The target is a DUF3019 domain-containing protein from Psychrosphaera.

Target sequence: MLFFKMITSFHSFGLIRRILFVFSTLCCVNSYAAEQQTTEDIFFKLKPHKCVSLHEGQQCFTKVKISWQTNIISDYCLYSSQQRPALYCWKNTQQGNIEHELNTNADVQFVLKQSPNIVISESILKVSWVYKKKQKSRLSWRLF

Starting binder, a nanobody (both chains are numbered sequentially): EVQLVESGGGLVQAGGSLRLSCVASGINFAINSFAWYRQPPGNERDWVATIRPRGIRYADSVKGRFTVSRDNAKNTLYLQMNSLEPEDTATYYCWDLTNFIWGQGTLVTVSS

Here is the predicted structure of the unmutated complex.
């Protein structure tokens, strides 16, 4: 009779250790689940990165190629500083490309946003010119 | 109306430190993304750093020396510049990536 009680205690003891082990593992998993995955760009390419006009202040016409990739499938929109509406939006993707024709006499910012309004990537099309206007040092006051 | 105003520029010796501020008004500062750009004398404007709600990125030339931070209660963006070099001489601009608004700039001059 004493030996059966010891054997039953031993098996019950093993079961208690298994329950405690499982409970400890669940605590670690809960801590792991608290991390948030953030959206990051893998690349954001703007080509060309310059638009050259003949004279300072003149409109510069160019076609830009924009390609991008991110680490998360989501909805994305591309914006330009020249207009309020998005240039293009992609749904349920993590990459895209577009060609965009523009005229400008100033630098143009391009911004990729994850819906609704999270900025992921940016680049700038710089405007330059062959001939500068004749002006005194005040030309440096034009900040853009 | 959205407005960005930079301050804290000035003359500093090489190896010194300087803290720039950009105060924003007329926007939802806490959810917007911002950047610092700089324009060296006679050169094109260069990207310095970007701060988004989800993270901060730096240009390689400033990484480890410059730190961007924000104070949402004060609607203020900061650029802490340490170990300044003469090549850091520029007009520094803050930029609202969400609204495409530039500040007017603040001049930093680093003497050798």
């Amino acid at each position: 009779m004493l030996f059966f009680k010891m054997i039953t205690s031993f098996h019950s003891f093993g079961l208690i250790r298994r329950i405690l082990f499982v409970f400890s593992t669940l605590c670690c998993v809960n801590s792991y689940a608290a991390e948030q995955q953030t959206t990051e760009d893998i690349f954001f390419k703007l080509k060309p990165h310059k638009c050259v006009s003949l004279h300072e202040g003149q409109q510069c016409f160019t076609k830009v190629k924009i390609s991008w990739q991110t680490n998360i499938i989501s909805d994305y929109c591309l914006y330009s500083s020249q207009q309020r509406p998005a240039l293009y939006c992609w749904k349920n993707t993590q990459q895209g490309n577009i060609e965009h024709e523009l005229n400008t006499n100033a630098d143009v910012q391009f911004v990729l946003k994850q819906s609704p309004n999270i900025v992921i990537s940016e680049s700038i099309l710089k405007v330059s010119w062959v001939y500068k206007k004749k002006q005194k040092s005040r030309l440096s006051w034009r900040l853009f | 109306e959205v407005q960005l105003v930079e301050s804290g520029g000035g003359l500093v010796q090489a190896g010194g430190s300087l803290r720039l501020s950009c105060v924003a008004s007329g926007i939802n500062f806490a959810i917007n993304s911002f950047a610092w750009y700089r324009q060296p004398p006679g050169n094109e404007r260069d990207w310095v750093a970007t701060i988004r709600p989800r993270g901060i990125r730096y240009a390689d030339s400033v990484k480890g020396r410059f730190t961007v931070s924000r104070d949402n209660a004060k609607n203020t963006l900061y650029l802490q510049m340490n170990s300044l070099e003469p090549e850091d001489t520029a007009t520094y601009y803050c930029w609202d990536l969400t609204n495409f608004i530039w500040g007017q700039g603040t001049l930093v001059t680093v003497s050798s």

Every structure and every change in binding described here was computed, by a model that judges predicted interfaces, and none was measured.

## Variant 1: R54L

The first change replaced Arg54, in the binder's second binding loop (CDR2), with leucine. The variant was predicted to be affinity-preserving, about level with the starting design, which therefore remained the best design so far.

The contacts don't explain this result. Neither the starting design nor the variant settled into an arrangement on the target that the model could trust, so no contact can be assigned to Arg54 or to Leu54. The change removed a positive charge and left a nonpolar side chain, but what either would do at a well-defined interface remained an open question.

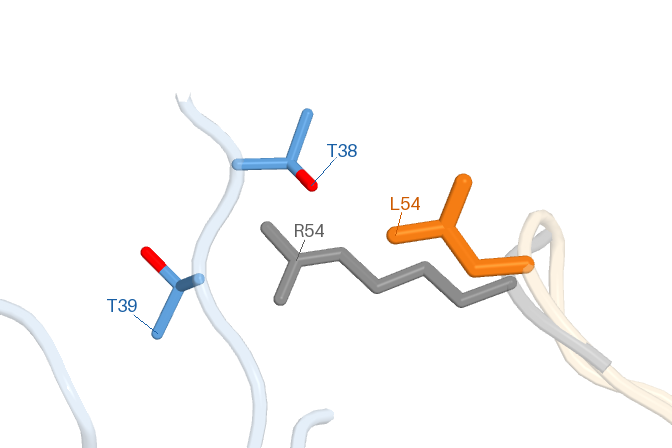
Close-up of R54L, with the old binder laid onto the new pose: the old side chain is gray, the new one orange, and the target's Thr38 and Thr39 blue. Here and below, any dashes link polar atoms that lie close in one sampled model; a bond that most other predictions lack is treated as absent in the text.

## Variant 2: T98N

The next change was T98N, in the third binding loop (CDR3). With asparagine introduced, the predicted verdict for binding was a large improvement, and the variant became the best design so far.

Thr98 had no dependable contacts to compare, because the starting design had no reliable pose. With Asn98, a defined interface appeared. The residue's backbone hydrogen-bonded to the target's Lys113, on a strand, and its side chain hydrogen-bonded to the backbone of the target's Asn117, in a nearby loop. Asparagine's polar amide suits such an exposed backbone, and this probably helped to fix the loop in place.

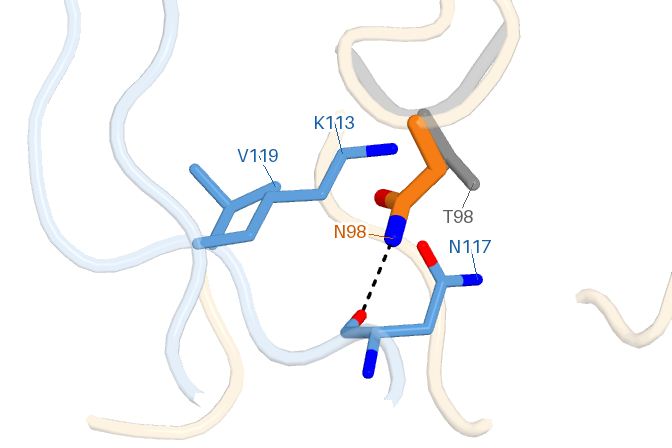
Close-up of T98N, with the target's Lys113, Asn117 and Val119.

## Variant 3: N98S

The same position was changed again, from asparagine to serine. For variant N98S, predicted affinity decreased relative to the best design so far, by a plain margin, so Asn98 was kept.

Ser98 kept the backbone hydrogen bond to the target's Lys113 but lost the side-chain hydrogen bond to the backbone of Asn117. Serine is polar too, but shorter, and it may simply have failed to reach. Elsewhere, the binder's Arg57 formed a salt bridge with the target's Asp41, and its Trp95 came to rest against Ile124. In the prediction, these gains did not make up the difference.

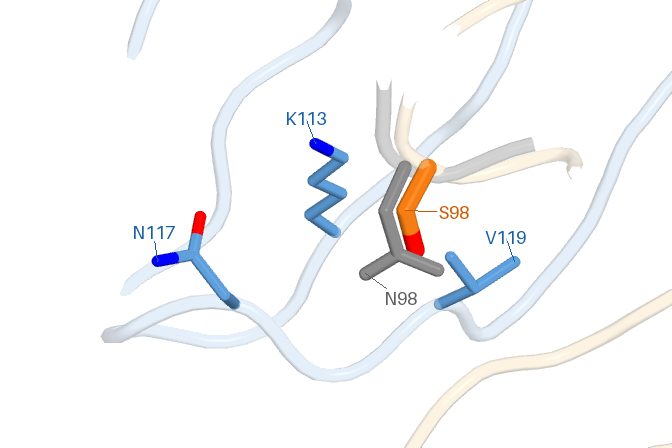
Close-up of N98S, with the target's Lys113, Asn117 and Val119.

## Variant 4: F100M

Further along CDR3, Phe100 was changed to methionine. When F100M was modeled, the complex with the target was predicted to be stabilized, by a plain margin, and Met100 was carried forward in the new best design so far.

Phe100 had lain across the target's Tyr79, Ser80, Ser81, Gln109 and Val111, whereas Met100 touched only Tyr79. The whole pose shifted as well. The binder's Trp47 now packed against Ile124, and its Thr50 exchanged a hydrogen bond with Glu122 for one with Gln109. Asp46 gave up its salt bridge with Lys126 and ended near Asp107, which carries the same charge. With losses and gains so mixed, the contacts alone don't account for the improvement.

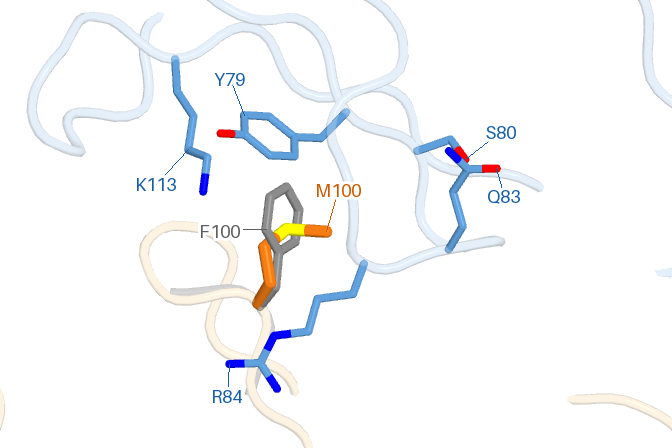
Close-up of F100M, with the old binder laid onto the new pose and the target's Tyr79, Ser80, Gln83, Arg84 and Lys113.

## Variant 5: A59F

This change, A59F, placed a large aromatic ring at the end of CDR2. The variant looked like neither a better nor a worse binder than the best design so far, according to the prediction, and Ala59 stayed.

Ala59 had only grazed the target's Lys126, while Phe59 lay firmly against it. The binder's Arg45 also gained a backbone-to-backbone hydrogen bond with Asp107, and Leu97 reached Gln109, but Asn99 lost its hydrogen bond to Asn117. The larger contact surface at position 59 may have been offset by that polar loss in CDR3.

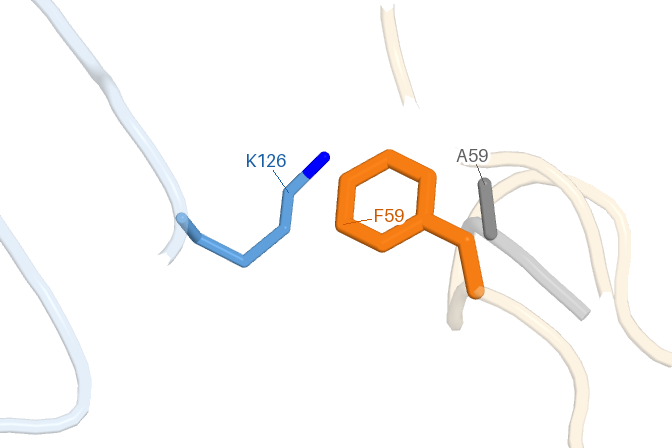
Close-up of A59F, with the target's Lys126.

## Variant 6: M100W

Position 100 was revisited with M100W, which exchanged a flexible side chain for the largest aromatic one. The variant was predicted to be strongly affinity-lowering, and Met100 was retained.

Trp100 covered far more of the target than Met100 had, spreading from Tyr79 over Ser80, Ser81, Gln109 and Val111, the same patch that Phe100 had covered. The pose shifted with it. The binder's Tyr37 and Thr50 both lost hydrogen bonds to Gln109, and Trp95 left Ser81. In return, Tyr37 packed on Ile124, Arg52 packed on Ile120, and Asp46 formed a salt bridge with Lys126. The bulky ring may have won its own contacts at the expense of polar ones around it.

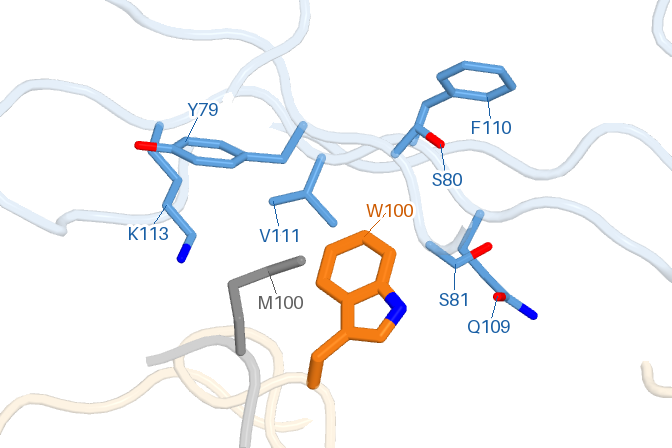
Close-up of M100W, with the target's Tyr79, Ser80, Ser81, Gln109, Phe110, Val111 and Lys113.

## Variant 7: N98F

Asn98 was next changed to phenylalanine. With N98F introduced, the predicted verdict for binding was a large impairment, and Asn98 stayed in place.

In the best design so far, the backbone of Asn98 hydrogen-bonded to the target's Lys113 and Asn117, its side chain hydrogen-bonded to the backbone of Asn117, and it also packed on Val119. With Phe98, the model no longer found a dependable pose, so none of these contacts could be relied on. Phenylalanine has no polar group in its side chain with which to replace the amide's hydrogen bond, a likely part of the cost.

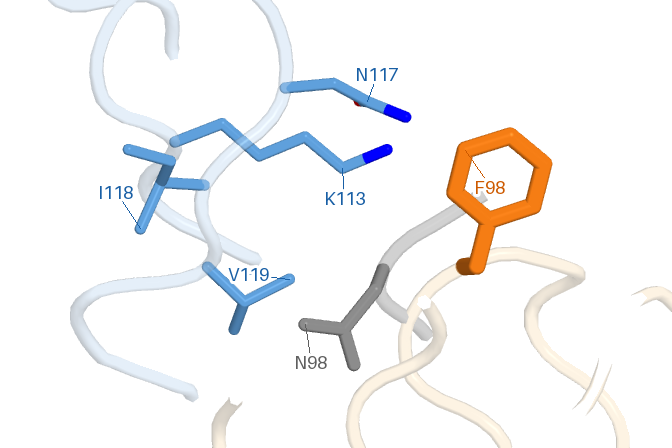
Close-up of N98F, with the target's Lys113, Asn117, Ile118 and Val119.

## Variant 8: L97H

The neighboring residue, Leu97, also in CDR3, was changed to histidine. For variant L97H, predicted affinity was far below that of the best design so far, which continued unchanged.

Leu97 had packed against the target's Val111, Val119 and Glu122, while its backbone hydrogen-bonded to Lys113. With His97, no trustworthy pose remained. Two of the three side chains that Leu97 touched are valines, and a polar ring is probably a poor substitute for leucine beside them.

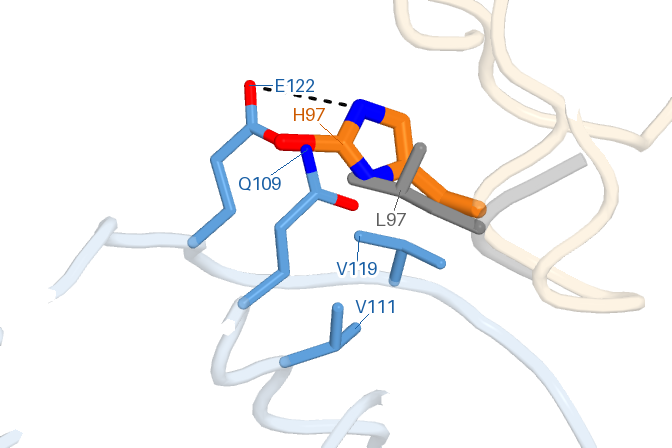
Close-up of L97H, with the target's Gln109, Val111, Val119 and Glu122.

## Variant 9: L97F

At the same position, leucine was changed to phenylalanine, which is nonpolar but larger and flat. When L97F was modeled, the complex with the target was predicted to be strongly destabilized, and Leu97 was kept.

The contacts at stake were the same: packing on the target's Val111, Val119 and Glu122, and the backbone hydrogen bond to Lys113. Again the model gave no pose worth trusting. Since phenylalanine is nonpolar, polarity cannot be the whole story here, and the size of the ring may matter as well.

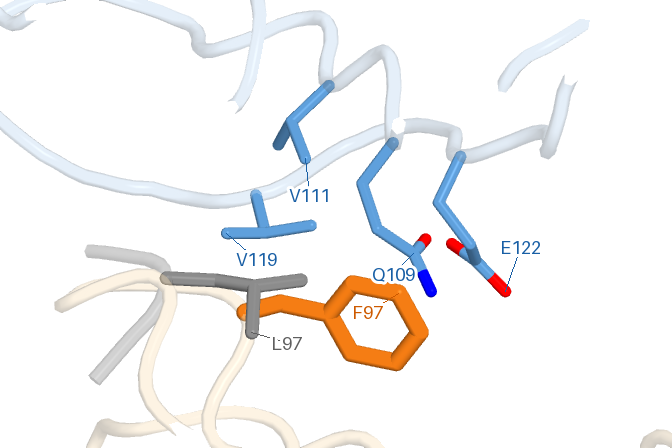
Close-up of L97F, with the target's Gln109, Val111, Val119 and Glu122.

## Variant 10: N98E

Asn98 was then changed to glutamate, which is longer and negatively charged. The N98E variant looked like a better binder than the best design so far, by a plain predicted margin, and Glu98 was carried forward.

Glu98 kept its backbone hydrogen bond to the target's Lys113 and packed on Asn117 and Val119. It lost the hydrogen bonds that Asn98 had made to Asn117, and the binder's Asn99 lost its own to that residue. Elsewhere, the side chain of Glu44 gained hydrogen bonds to Thr104 and to the backbone of Asn105, and that of Arg52 gained one to the backbone of Val119. These new polar contacts may have outweighed the losses.

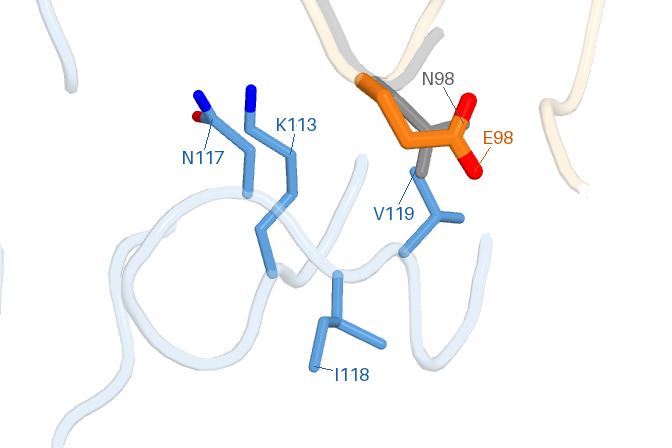
Close-up of N98E, with the target's Lys113, Asn117, Ile118 and Val119.

## Variant 11: R52Y

In CDR2, Arg52 was changed to tyrosine. The variant was predicted to be strongly affinity-lowering, so Arg52 remained.

The side chain of Arg52 had hydrogen-bonded to the backbone of the target's Val119 and Ile120, on a strand. With Tyr52, no reliable pose was found. Tyrosine can also form hydrogen bonds, but it is uncharged and rigid, and it probably could not stand in for the long, flexible arginine.

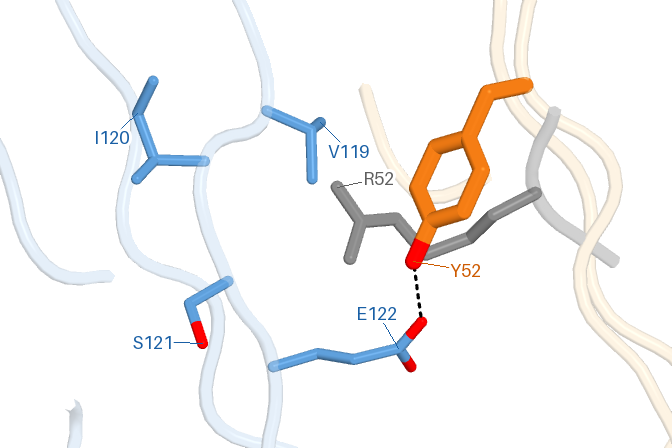
Close-up of R52Y, with the target's Val119, Ile120, Ser121 and Glu122.

## Variant 12: L97M

Leu97 was now changed to methionine, another nonpolar side chain without a ring. With L97M introduced, the predicted verdict for binding was essentially no change, and Leu97 was kept.

In the best design so far, Leu97 packed on the target's Val111 and its backbone hydrogen-bonded to Lys113. Met97 preserved both contacts and also reached Val119 and Glu122. The similar size and polarity of the two side chains probably explain why the result held steady, though the added packing brought no predicted gain.

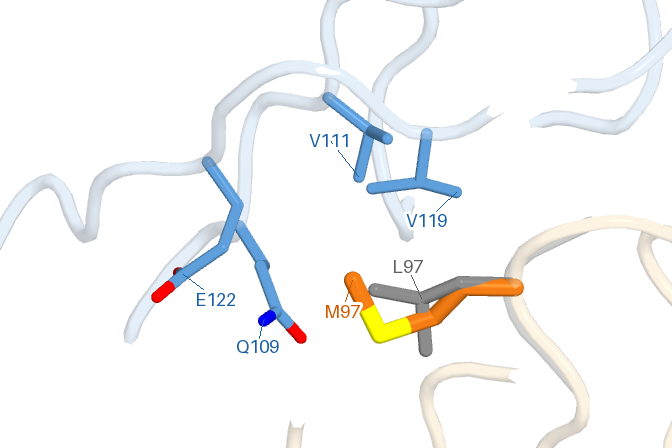
Close-up of L97M, with the target's Gln109, Val111, Val119 and Glu122.

## Variant 13: L97N

The next change at this position was to asparagine. For variant L97N, predicted affinity fell far below that of the best design so far, and Leu97 stayed.

Leucine's packing on the target's Val111 and its backbone hydrogen bond to Lys113 could no longer be placed with any confidence. Asparagine is not much different from leucine in size, but it is polar, which likely suits a neighbor such as valine badly.

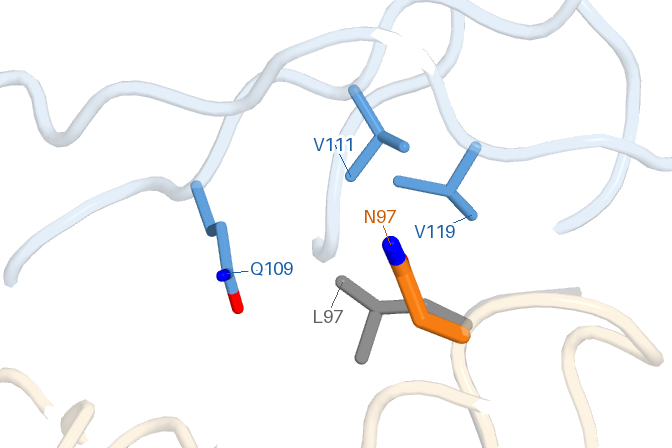
Close-up of L97N, with the variant laid onto the earlier design's pose and the target's Gln109, Val111 and Val119.

## Variant 14: M100F

Met100 was changed back to phenylalanine, this time with Glu98 beside it in the loop. When M100F was modeled, the complex with the target was predicted to be strongly destabilized, and Met100 was retained.

Met100 had packed on the target's Tyr79, and its backbone had hydrogen-bonded to Arg84. With Phe100, the model found no dependable pose. Phenylalanine had been placed clearly at this position when residue 98 was asparagine, so its effect seems to depend on the surrounding loop. The contacts don't show why.

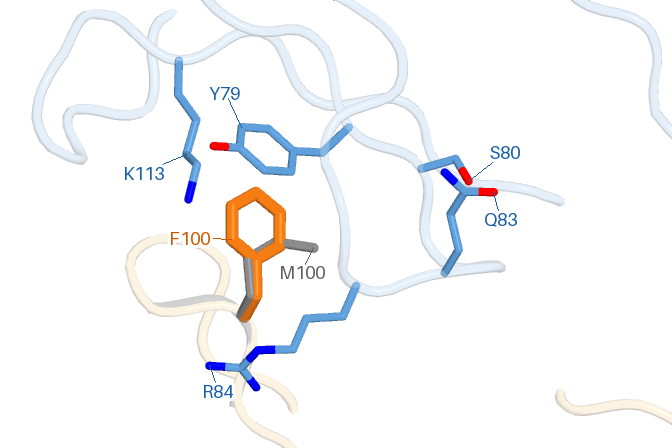
Close-up of M100F, with the variant laid onto the earlier design's pose and the target's Tyr79, Ser80, Gln83, Arg84 and Lys113.

## Variant 15: L97F

Phenylalanine was also tried again at position 97, now with Glu98 next to it. The L97F variant looked like a far worse binder than the best design so far, in the model's prediction, and Leu97 was kept.

As before, the packing on the target's Val111 and the backbone hydrogen bond to Lys113 gave way to an arrangement that could not be trusted. The ring's bulk is again a plausible reason, since the slimmer methionine had been tolerated here.

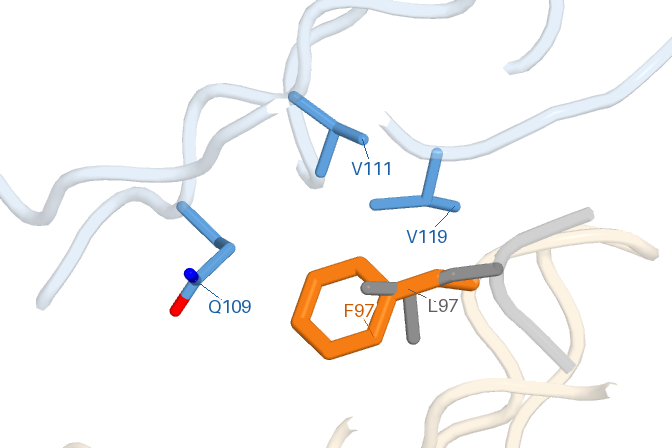
Close-up of L97F, with the target's Gln109, Val111 and Val119.

## The final design

The overall best was the variant that introduced N98E. It differed from the starting design by glutamate at position 98 and methionine at position 100, and its predicted binding was far better.

Final binder sequence: EVQLVESGGGLVQAGGSLRLSCVASGINFAINSFAWYRQPPGNERDWVATIRPRGIRYADSVKGRFTVSRDNAKNTLYLQMNSLEPEDTATYYCWDLENMIWGQGTLVTVSS

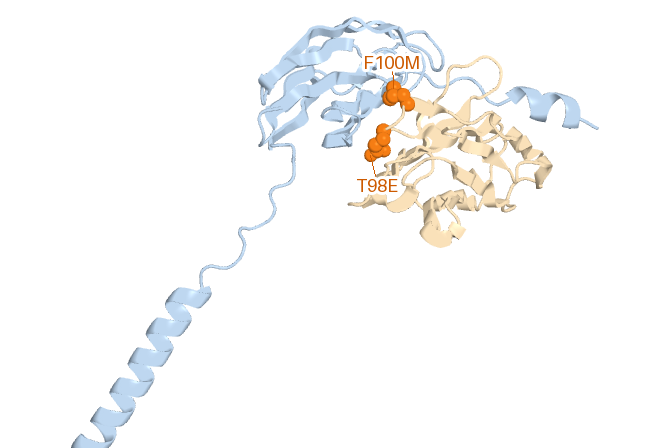
The whole final complex, with the target pale blue, the binder pale orange, and the side chains that differ from the start shown as orange spheres.

## What this target wants from a binder

The predictions favored a CDR3 that sits closely against the target's strands. Position 97 needed a nonpolar side chain of moderate size beside Val111: leucine and methionine served about equally, while histidine, asparagine and phenylalanine all fared far worse. Position 98, near Lys113, Asn117 and Val119, favored glutamate, then asparagine. Serine was weaker, phenylalanine much weaker, and the original threonine gave no reliable pose. A polar side chain with some reach is therefore the safer choice. At position 100, beside Tyr79, methionine was preferred to both phenylalanine and tryptophan, so broader aromatic coverage is not a goal in itself.

In CDR2, Arg52 appeared important for its hydrogen bonds to the backbone of Val119 and Ile120, though only tyrosine was tried in its place. Position 59 accepted a large ring without benefit. Arg54 formed a salt bridge with the target's Glu40 in the final model, but its replacement was tested only before a reliable pose existed, so its value remains uncertain.

Other contacts in the final model are worth preserving, although none was tested by a change. Tyr37 and Thr50 hydrogen-bonded to Gln109, Glu44 to Thr104 and the backbone of Asn105. Arg57 paired with Glu122 and Asp60 with Lys126, matching opposite charges. Trp47 packed on Ile124, and Trp95 on Ser81, Gln109 and Val111. Asp46 deserves caution: it hydrogen-bonded to the backbone of Asp107 but also sat close to that residue's like charge.